# Antibody substitutions at a YopX domain interface

The target is a YopX protein domain-containing protein.

Target sequence: MKGDYVKLSEILIGYEKGMYKDGDVFLYQNDTSMQAMLQFGDLVWRDDQVAVSCKNISRDIWAYKERLKNPARYSS

Starting antibody Fv, numbered sequentially along each chain: VH: QVQLVQSGAEVKKPGASVKVSCKASGYTFTYYGIHWVRQAPGQGLEWMGRIFPENDDTKYAPRLQDRVTMTRDTSTSTVYMELSSLRSEDTAVYYCAREGNFSLDYWGQGTTVTVSS VL: DVVMTQSPLSLPVTLGQPASISCKSSQSLQDSYGDNYLNWFQQRPGQSPRRLIYWASDRASGVPDRFSGSGSGTDFTLKISRVEAEDVGVYYCMQNHQYPHTFGQGTRLEIK

Modelled complex:
């Protein structure tokens, strides 16, 4: 789980199937500066809440980081 | 058993180029970034850059970006690092390392590159 | 570039005694979510580096529990609770908070 690599398509399918939930955080290409989180079925960049592009749904590789227990963090 | 096996030692003259290979096995090659780190004799570690094999995405250390090129061959699960315009200060052991679990989890055996006239 | 400063640079330790290595960064390695982008590596004589700790405090698989990492922001520590003969080598911290990734200058651990 933690550190497991998945394609963007697998994240989205996994959400539909209940494998992933809101508050799950992923790193784009294991880059710690590029983090996205599932929010209401969308994968959004943590820094600006913009939706991650689906252009490379079967090619983009993500690493599962963690599940936030209380994902309602929007202030510093 | 994740394994990174590097090409053999090289001796080069100043001004030449060197291309070091790193063959990966034991995991899905295109799912993990490969980093290159070098170590001059008796010195510490210097990060050179990384390549992500799935899409050929690269990042290079600014000090080296004019001279370093990283490439990969997905059919042989091999990453290459080429350093051009060699100088004596490029004498070092060059390591490839896989980026897994958020940092460099498996390392190659190292390749000694000696630059001398 | 983020400068990583280790102390001490040389650390003679009696077998069975604890050891502590400090790593300080020129910029915070903590992001807005509280995560610290600090890693520790061990390089035994004649060998490639080996990962010990990531995320400042998470122990890598196969690393003995006598190794622990702590700290946040700019100040980090690697501790060895009881030094064993196989712990001889050089220890490096590394930040992966921003590019280029940078290492500390290393701490040489020796048995006295």

All structures and binding outcomes here are computed predictions, not measurements.

## The heavy chain near target Ile61 and Tyr5

What happens when heavy Glu54Ile replaces an acid in CDR-H2 with a hydrophobic side chain? The mutant is predicted to bind better and becomes the parent, the design on which further substitutions are made. Heavy Glu54 rests against target Ile61 and hydrogen bonds through its backbone to target Arg59. Isoleucine gives up that bond but packs against both Ile61 and Lys7 of the target, while neighbouring heavy Asn55 picks up a bond to the Arg59 backbone. The added packing and the neighbour's new bond plausibly account for the gain.

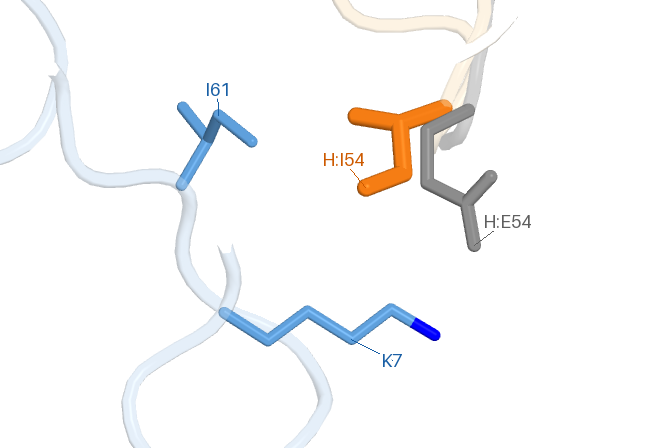
Heavy Glu54Ile beside target Lys7 and Ile61, with the old binder laid onto the new pose, the old side chain gray, the new one orange and target residues blue. Only one of the repeated predictions is pictured each time, with dashes for its possible hydrogen bonds; the text follows the consensus of the predictions, so the two can differ.

How does heavy Gly33Phe fare in CDR-H1? It ranks far worse, and the parent stays. The glycine only grazes target Tyr5, and with phenylalanine in its place the antibody cannot be placed reliably on the target. A likely reading is that there is no room for a ring here.

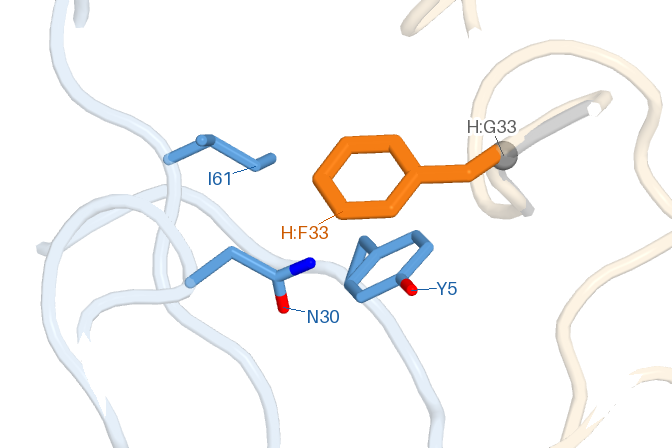
Heavy Gly33Phe laid onto the parent's pose, with target Tyr5, Asn30 and Ile61.

## CDR-L1 and CDR-H3

What does light Asp31Ser do? It is predicted to be tolerated, ranking about level with the parent, and is not carried forward. Light Asp31 hydrogen bonds to target Gln35 and forms a salt bridge with target Lys65, whereas serine only brushes target Thr32 and Gln35. Packing shifts elsewhere too, with some contacts lost and others gained, including light Tyr54 against target Lys2. Those gains may compensate, or the salt bridge may contribute little, as is common for charge pairs exposed to water.

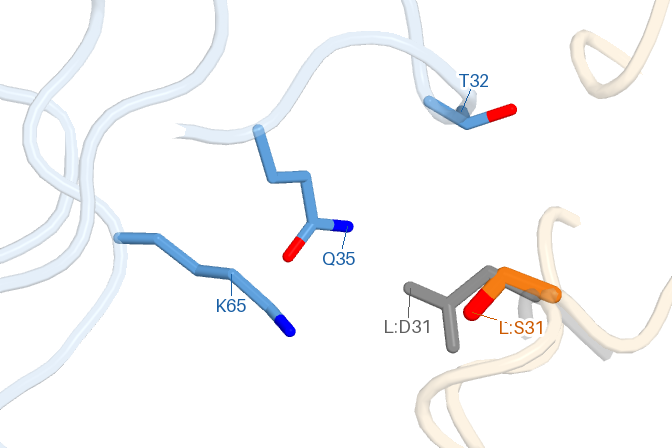
Light Asp31Ser with target Thr32, Gln35 and Lys65.

What if heavy Glu99Arg reverses a charge in CDR-H3? This is predicted to be very damaging, and the mutant is dropped. Heavy Glu99 hydrogen bonds to target Tyr5 and Asn30 and lies against the tyrosine, but the mutant yields no dependable complex. Arginine is longer, and its side chain donates hydrogen bonds where a carboxylate accepts them, so both size and chemistry may be mismatched.

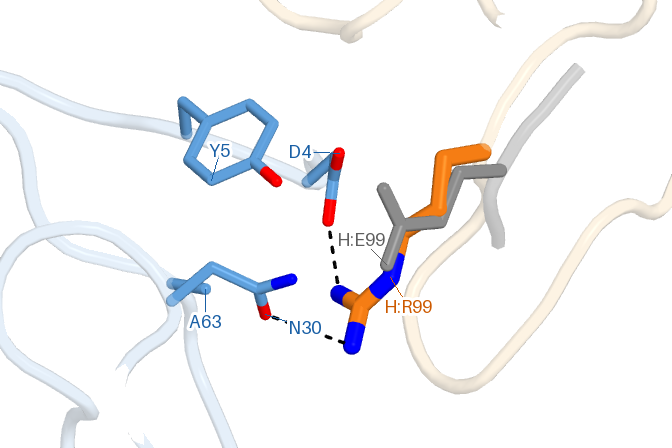
Heavy Glu99Arg with target Asp4, Tyr5, Asn30 and Ala63.

Two residues along, what is the effect of heavy Asn101Asp? The mutant is predicted to bind worse and is set aside. Both asparagine and aspartate lie against target Lys2, so the contacts do not explain the drop. An acid beside a lysine looks attractive on paper, but no salt bridge appears in the model.

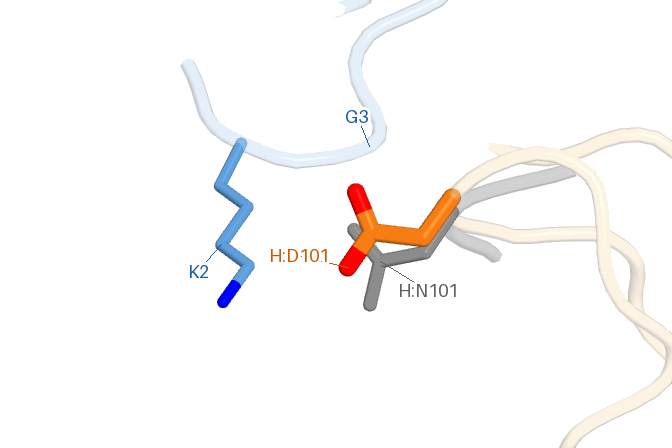
Heavy Asn101Asp with target Lys2 and Gly3.

How does an aromatic side chain do, in heavy Glu99Tyr? It ranks far worse, so glutamate stays. The parent's bonds to target Tyr5 and Asn30 give way to a complex too uncertain to interpret. Tyrosine can hydrogen bond, but its hydroxyl sits at the end of a bulky, uncharged ring and probably cannot stand in for the carboxylate.

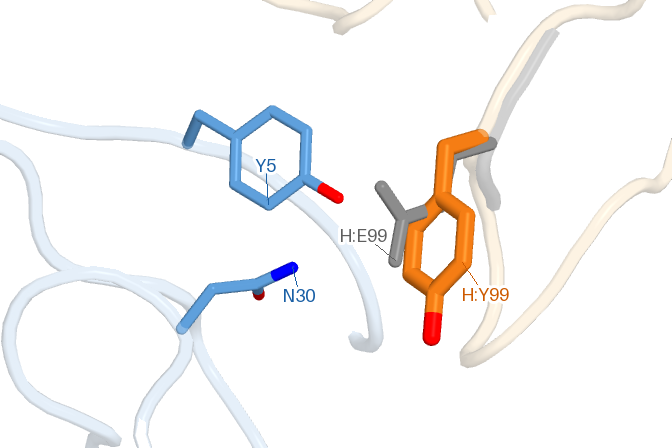
Heavy Glu99Tyr laid onto the parent's pose, with target Tyr5 and Asn30.

What comes of pairing heavy Glu99Ser with light Tyr33Phe? The pair is predicted to be very harmful, and neither substitution is kept. In the parent, light Tyr33 packs against target Gln35 and Arg46 and hydrogen bonds to the backbone of target Asp47. Phenylalanine lacks its hydroxyl, and serine at heavy 99 may be too short to reach target Tyr5 and Asn30. With simultaneous changes and no trustworthy structure, the blame cannot be divided.

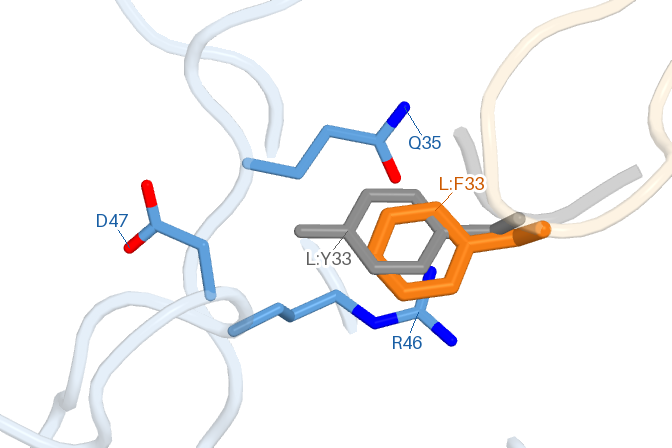
Light Tyr33Phe laid onto the parent's pose, with target Gln35, Arg46 and Asp47.

What difference does a methyl group make, in heavy Gly100Ala? The mutant ranks worse and is not retained. Glycine makes glancing contact with target Gly3, and alanine makes equally faint contact with target Asp4, which explains little. The loop may rely on backbone angles that glycine adopts more easily.

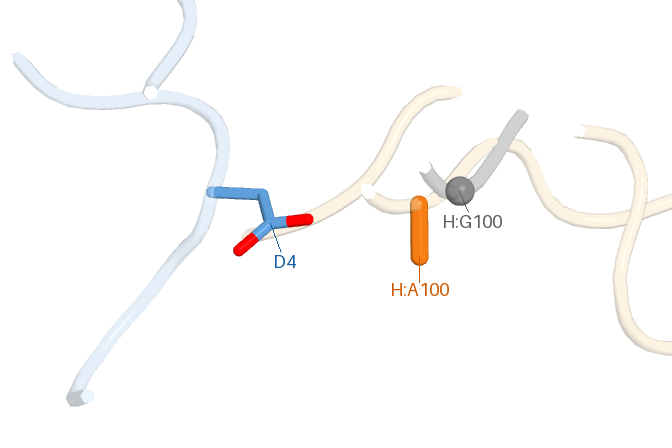
Heavy Gly100Ala with target Asp4.

## The light chain around target Lys65 and Arg46

How does the interface respond to light Asp35Trp? Predicted binding is far worse, and the parent stands. Light Asp35 packs against target Lys65 and forms a salt bridge with it, although it also sits near the like charge of target Glu66. Tryptophan would remove that repulsion, yet the mutant has no well-defined binding position. Losing the salt bridge, adding a large ring, or both may outweigh any relief.

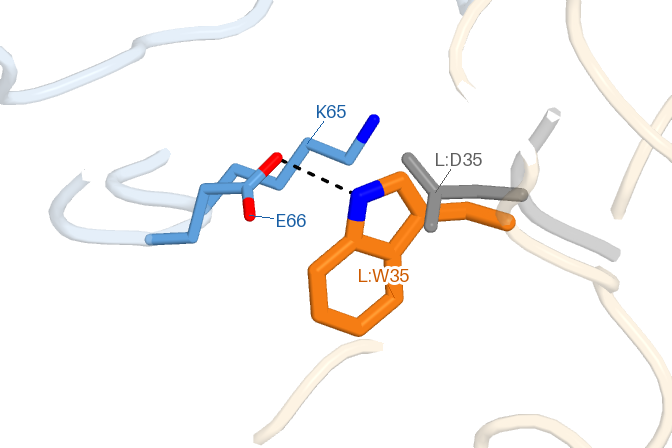
Light Asp35Trp with target Lys65 and Glu66.

What about shortening a side chain in the same loop with light Leu29Val? This is predicted to be advantageous, and the mutant becomes the parent. Neither leucine nor valine is in consistent contact with the target, and the only new interaction is remote, between heavy Phe102 and target Gly3. Valine may alter how CDR-L1 sits, but the contacts offer no direct explanation.

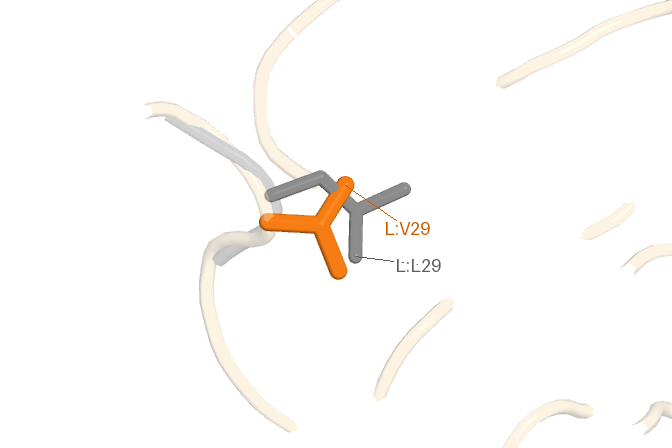
Light Leu29Val, with no target residue close enough to be drawn.

What happens when light Tyr33Gln trades a ring for an amide? The mutant ranks far worse and is discarded. The tyrosine lies against target Gln35 and Arg46, while the glutamine version gives no reliable complex. Aromatic rings offer a broad face to flat amide and guanidinium groups, and a flexible polar side chain is probably a poor replacement.

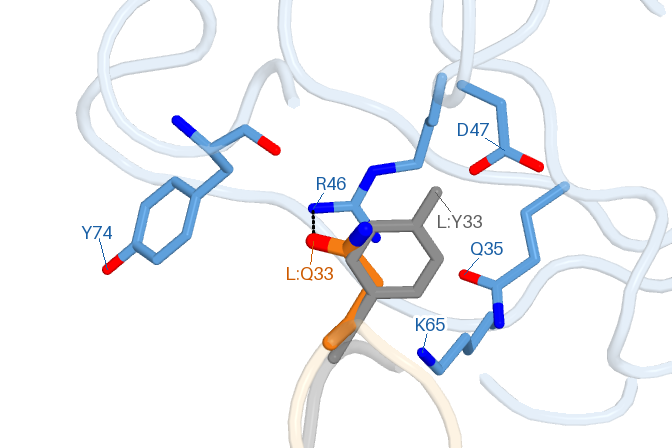
Light Tyr33Gln with target Gln35, Arg46, Asp47, Lys65 and Tyr74.

## Around the target loop from Gln29 to Thr32

How do heavy Ile54Asn and heavy Glu99Asp behave together? The mutant is predicted to bind better, and both substitutions pass into the parent. Heavy Ile54, which by now packs against target Lys7, Arg59, Asp60 and Ile61, gives way to an asparagine that keeps the Ile61 contact and bonds to the Arg59 backbone. Heavy Glu99 bonds only to target Asn30 in the outgoing parent, whereas the shorter aspartate engages target Tyr5 as well.

The surroundings also change. Heavy Asn55 switches its bonds from target Arg59 and Asp60 to target Tyr28 and Gln29, the backbone of heavy Phe102 bonds to target Tyr5, and heavy Phe52 loses contact with target Ile61. A better-fitting polar network may explain the result, though neither substitution can be credited alone.

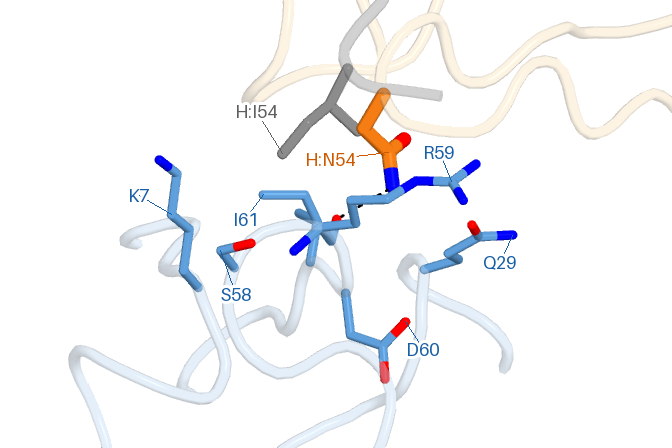
Heavy Ile54Asn with target Lys7, Gln29, Ser58, Arg59, Asp60 and Ile61.

What is the result of combining heavy Asn101Asp with light His97Leu? The combination is predicted to be very damaging and is not adopted. Heavy 101 only skims target Lys2, Gly3 and Tyr5 in either form. In CDR-L3, light His97 bonds to target Thr32 through both backbone and side chain; leucine keeps the backbone bond, but its side chain can only pack. Other contacts reshuffle, and the losses include the bond from heavy Asp57 to target Gln29. The missing histidine bond may matter, but heavy Asn101Asp already ranks worse alone in an earlier parent, so leucine's share is uncertain.

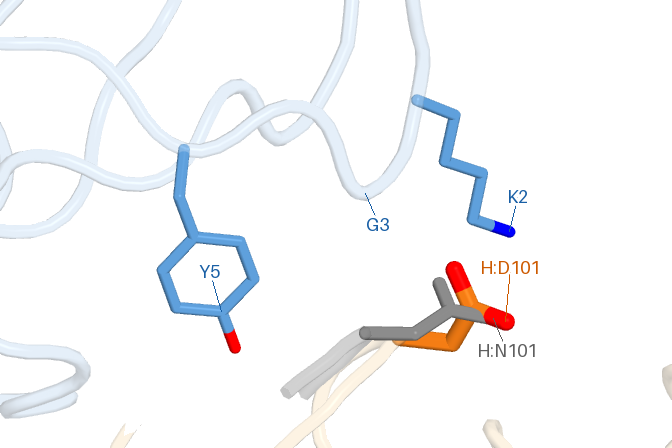
Heavy Asn101Asp with target Lys2, Gly3 and Tyr5.

What does a larger ring do in heavy Phe52Trp? It is predicted to be helpful, and this mutant takes over as parent. Phenylalanine packs only against target Gln29, while tryptophan also reaches target Tyr5, Asn30 and Ile61. Heavy Tyr31 loses its own contact with Tyr5, but the broader indole seems to more than make up for it by spanning the target's loop and adjacent strands.

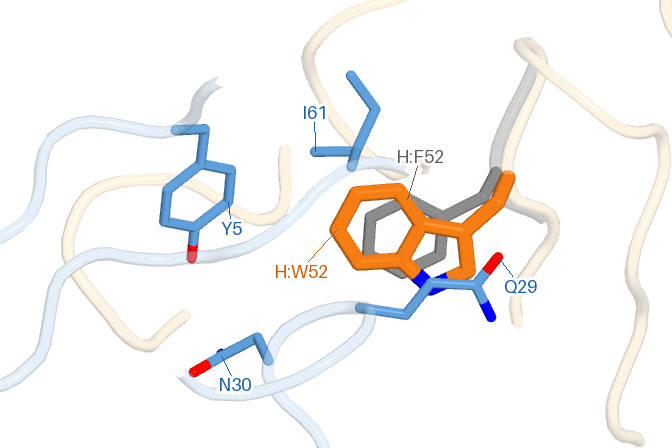
Heavy Phe52Trp with target Tyr5, Gln29, Asn30 and Ile61.

## The partners of target Arg46 and Tyr5

How does a similar enlargement work out in light Tyr33Trp? It is predicted to be harmless but brings no clear gain, so tyrosine stays. Both rings rest against target Gln35 and Arg46. Alongside the glutamine result, this suggests that the position needs an aromatic face and can do without the tyrosine hydroxyl.

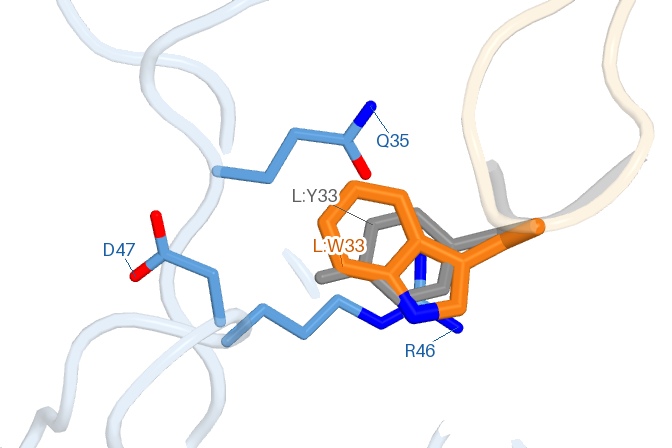
Light Tyr33Trp with target Gln35, Arg46 and Asp47.

What follows when heavy Asp99Ile makes that side chain hydrophobic? The mutant is predicted to bind far worse, and the parent is unchanged. Aspartate hydrogen bonds to target Tyr5 and Asn30, while isoleucine bonds only to Tyr5, through its backbone. Heavy Phe102 also loses its backbone bonds to both target residues, despite some new packing nearby. The acid therefore appears to support the bonding of the surrounding loop as well as making its own contacts.

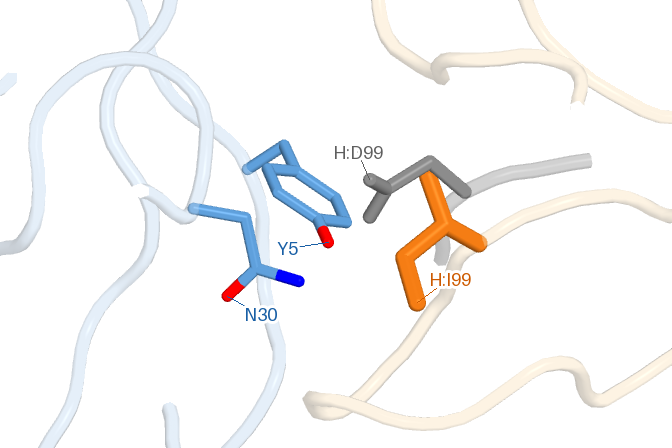
Heavy Asp99Ile with target Tyr5 and Asn30.

## What this target wants from a binder

The best design of the series carries heavy Phe52Trp, Glu54Asn and Glu99Asp together with light Leu29Val. It is predicted to bind far better than the start, and its interface is modelled with confidence.

Its sequence: VH: QVQLVQSGAEVKKPGASVKVSCKASGYTFTYYGIHWVRQAPGQGLEWMGRIWPNNDDTKYAPRLQDRVTMTRDTSTSTVYMELSSLRSEDTAVYYCARDGNFSLDYWGQGTTVTVSS VL: DVVMTQSPLSLPVTLGQPASISCKSSQSVQDSYGDNYLNWFQQRPGQSPRRLIYWASDRASGVPDRFSGSGSGTDFTLKISRVEAEDVGVYYCMQNHQYPHTFGQGTRLEIK

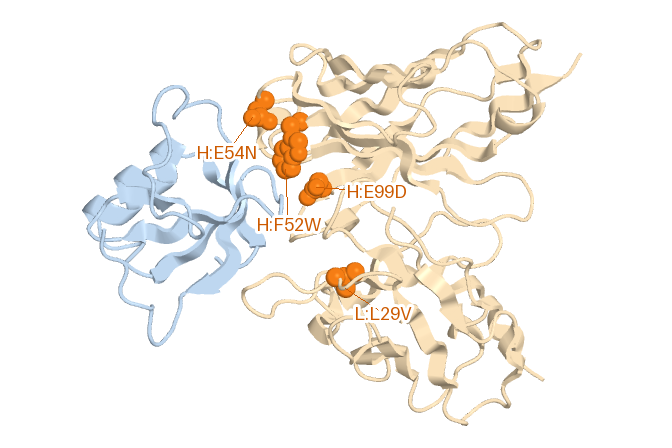
The whole final complex, with the target pale blue, the binder pale orange and side chains that differ from the start as orange spheres.

The predictions favor an interface built around target Tyr5, Gln29 and Asn30. Heavy 99 does best with an acid that can bond to Tyr5 and Asn30, and heavy 52 with a broad tryptophan ring. Heavy Asn55 and Asp57 bond to target Gln29, and heavy Phe102 packs against target Leu27, Tyr64 and their neighbours, though these roles rest on the structure alone. At heavy 54, the better designs have an uncharged residue against target Ile61: isoleucine, or asparagine when paired with heavy Asp99.

On the light chain, the predictions favor tyrosine or tryptophan at position 33, against target Gln35 and Arg46, and aspartate at position 35, paired with target Lys65. Light Asp31 meets the same lysine but tolerates serine. Valine is preferred to leucine at light 29, away from direct contact, and keeping light His97 beside target Thr32 is the cautious choice.

The predictions argue against removing the acid at heavy 99, enlarging heavy Gly33 or Gly100, and placing aspartate at heavy 101. They also disfavor losing the ring at light 33 and exchanging light Asp35 for a bulky aromatic. In this series, a large ring is accepted where an aromatic residue already lies against the target, and is predicted to be damaging where it replaces a glycine or a bonded acid.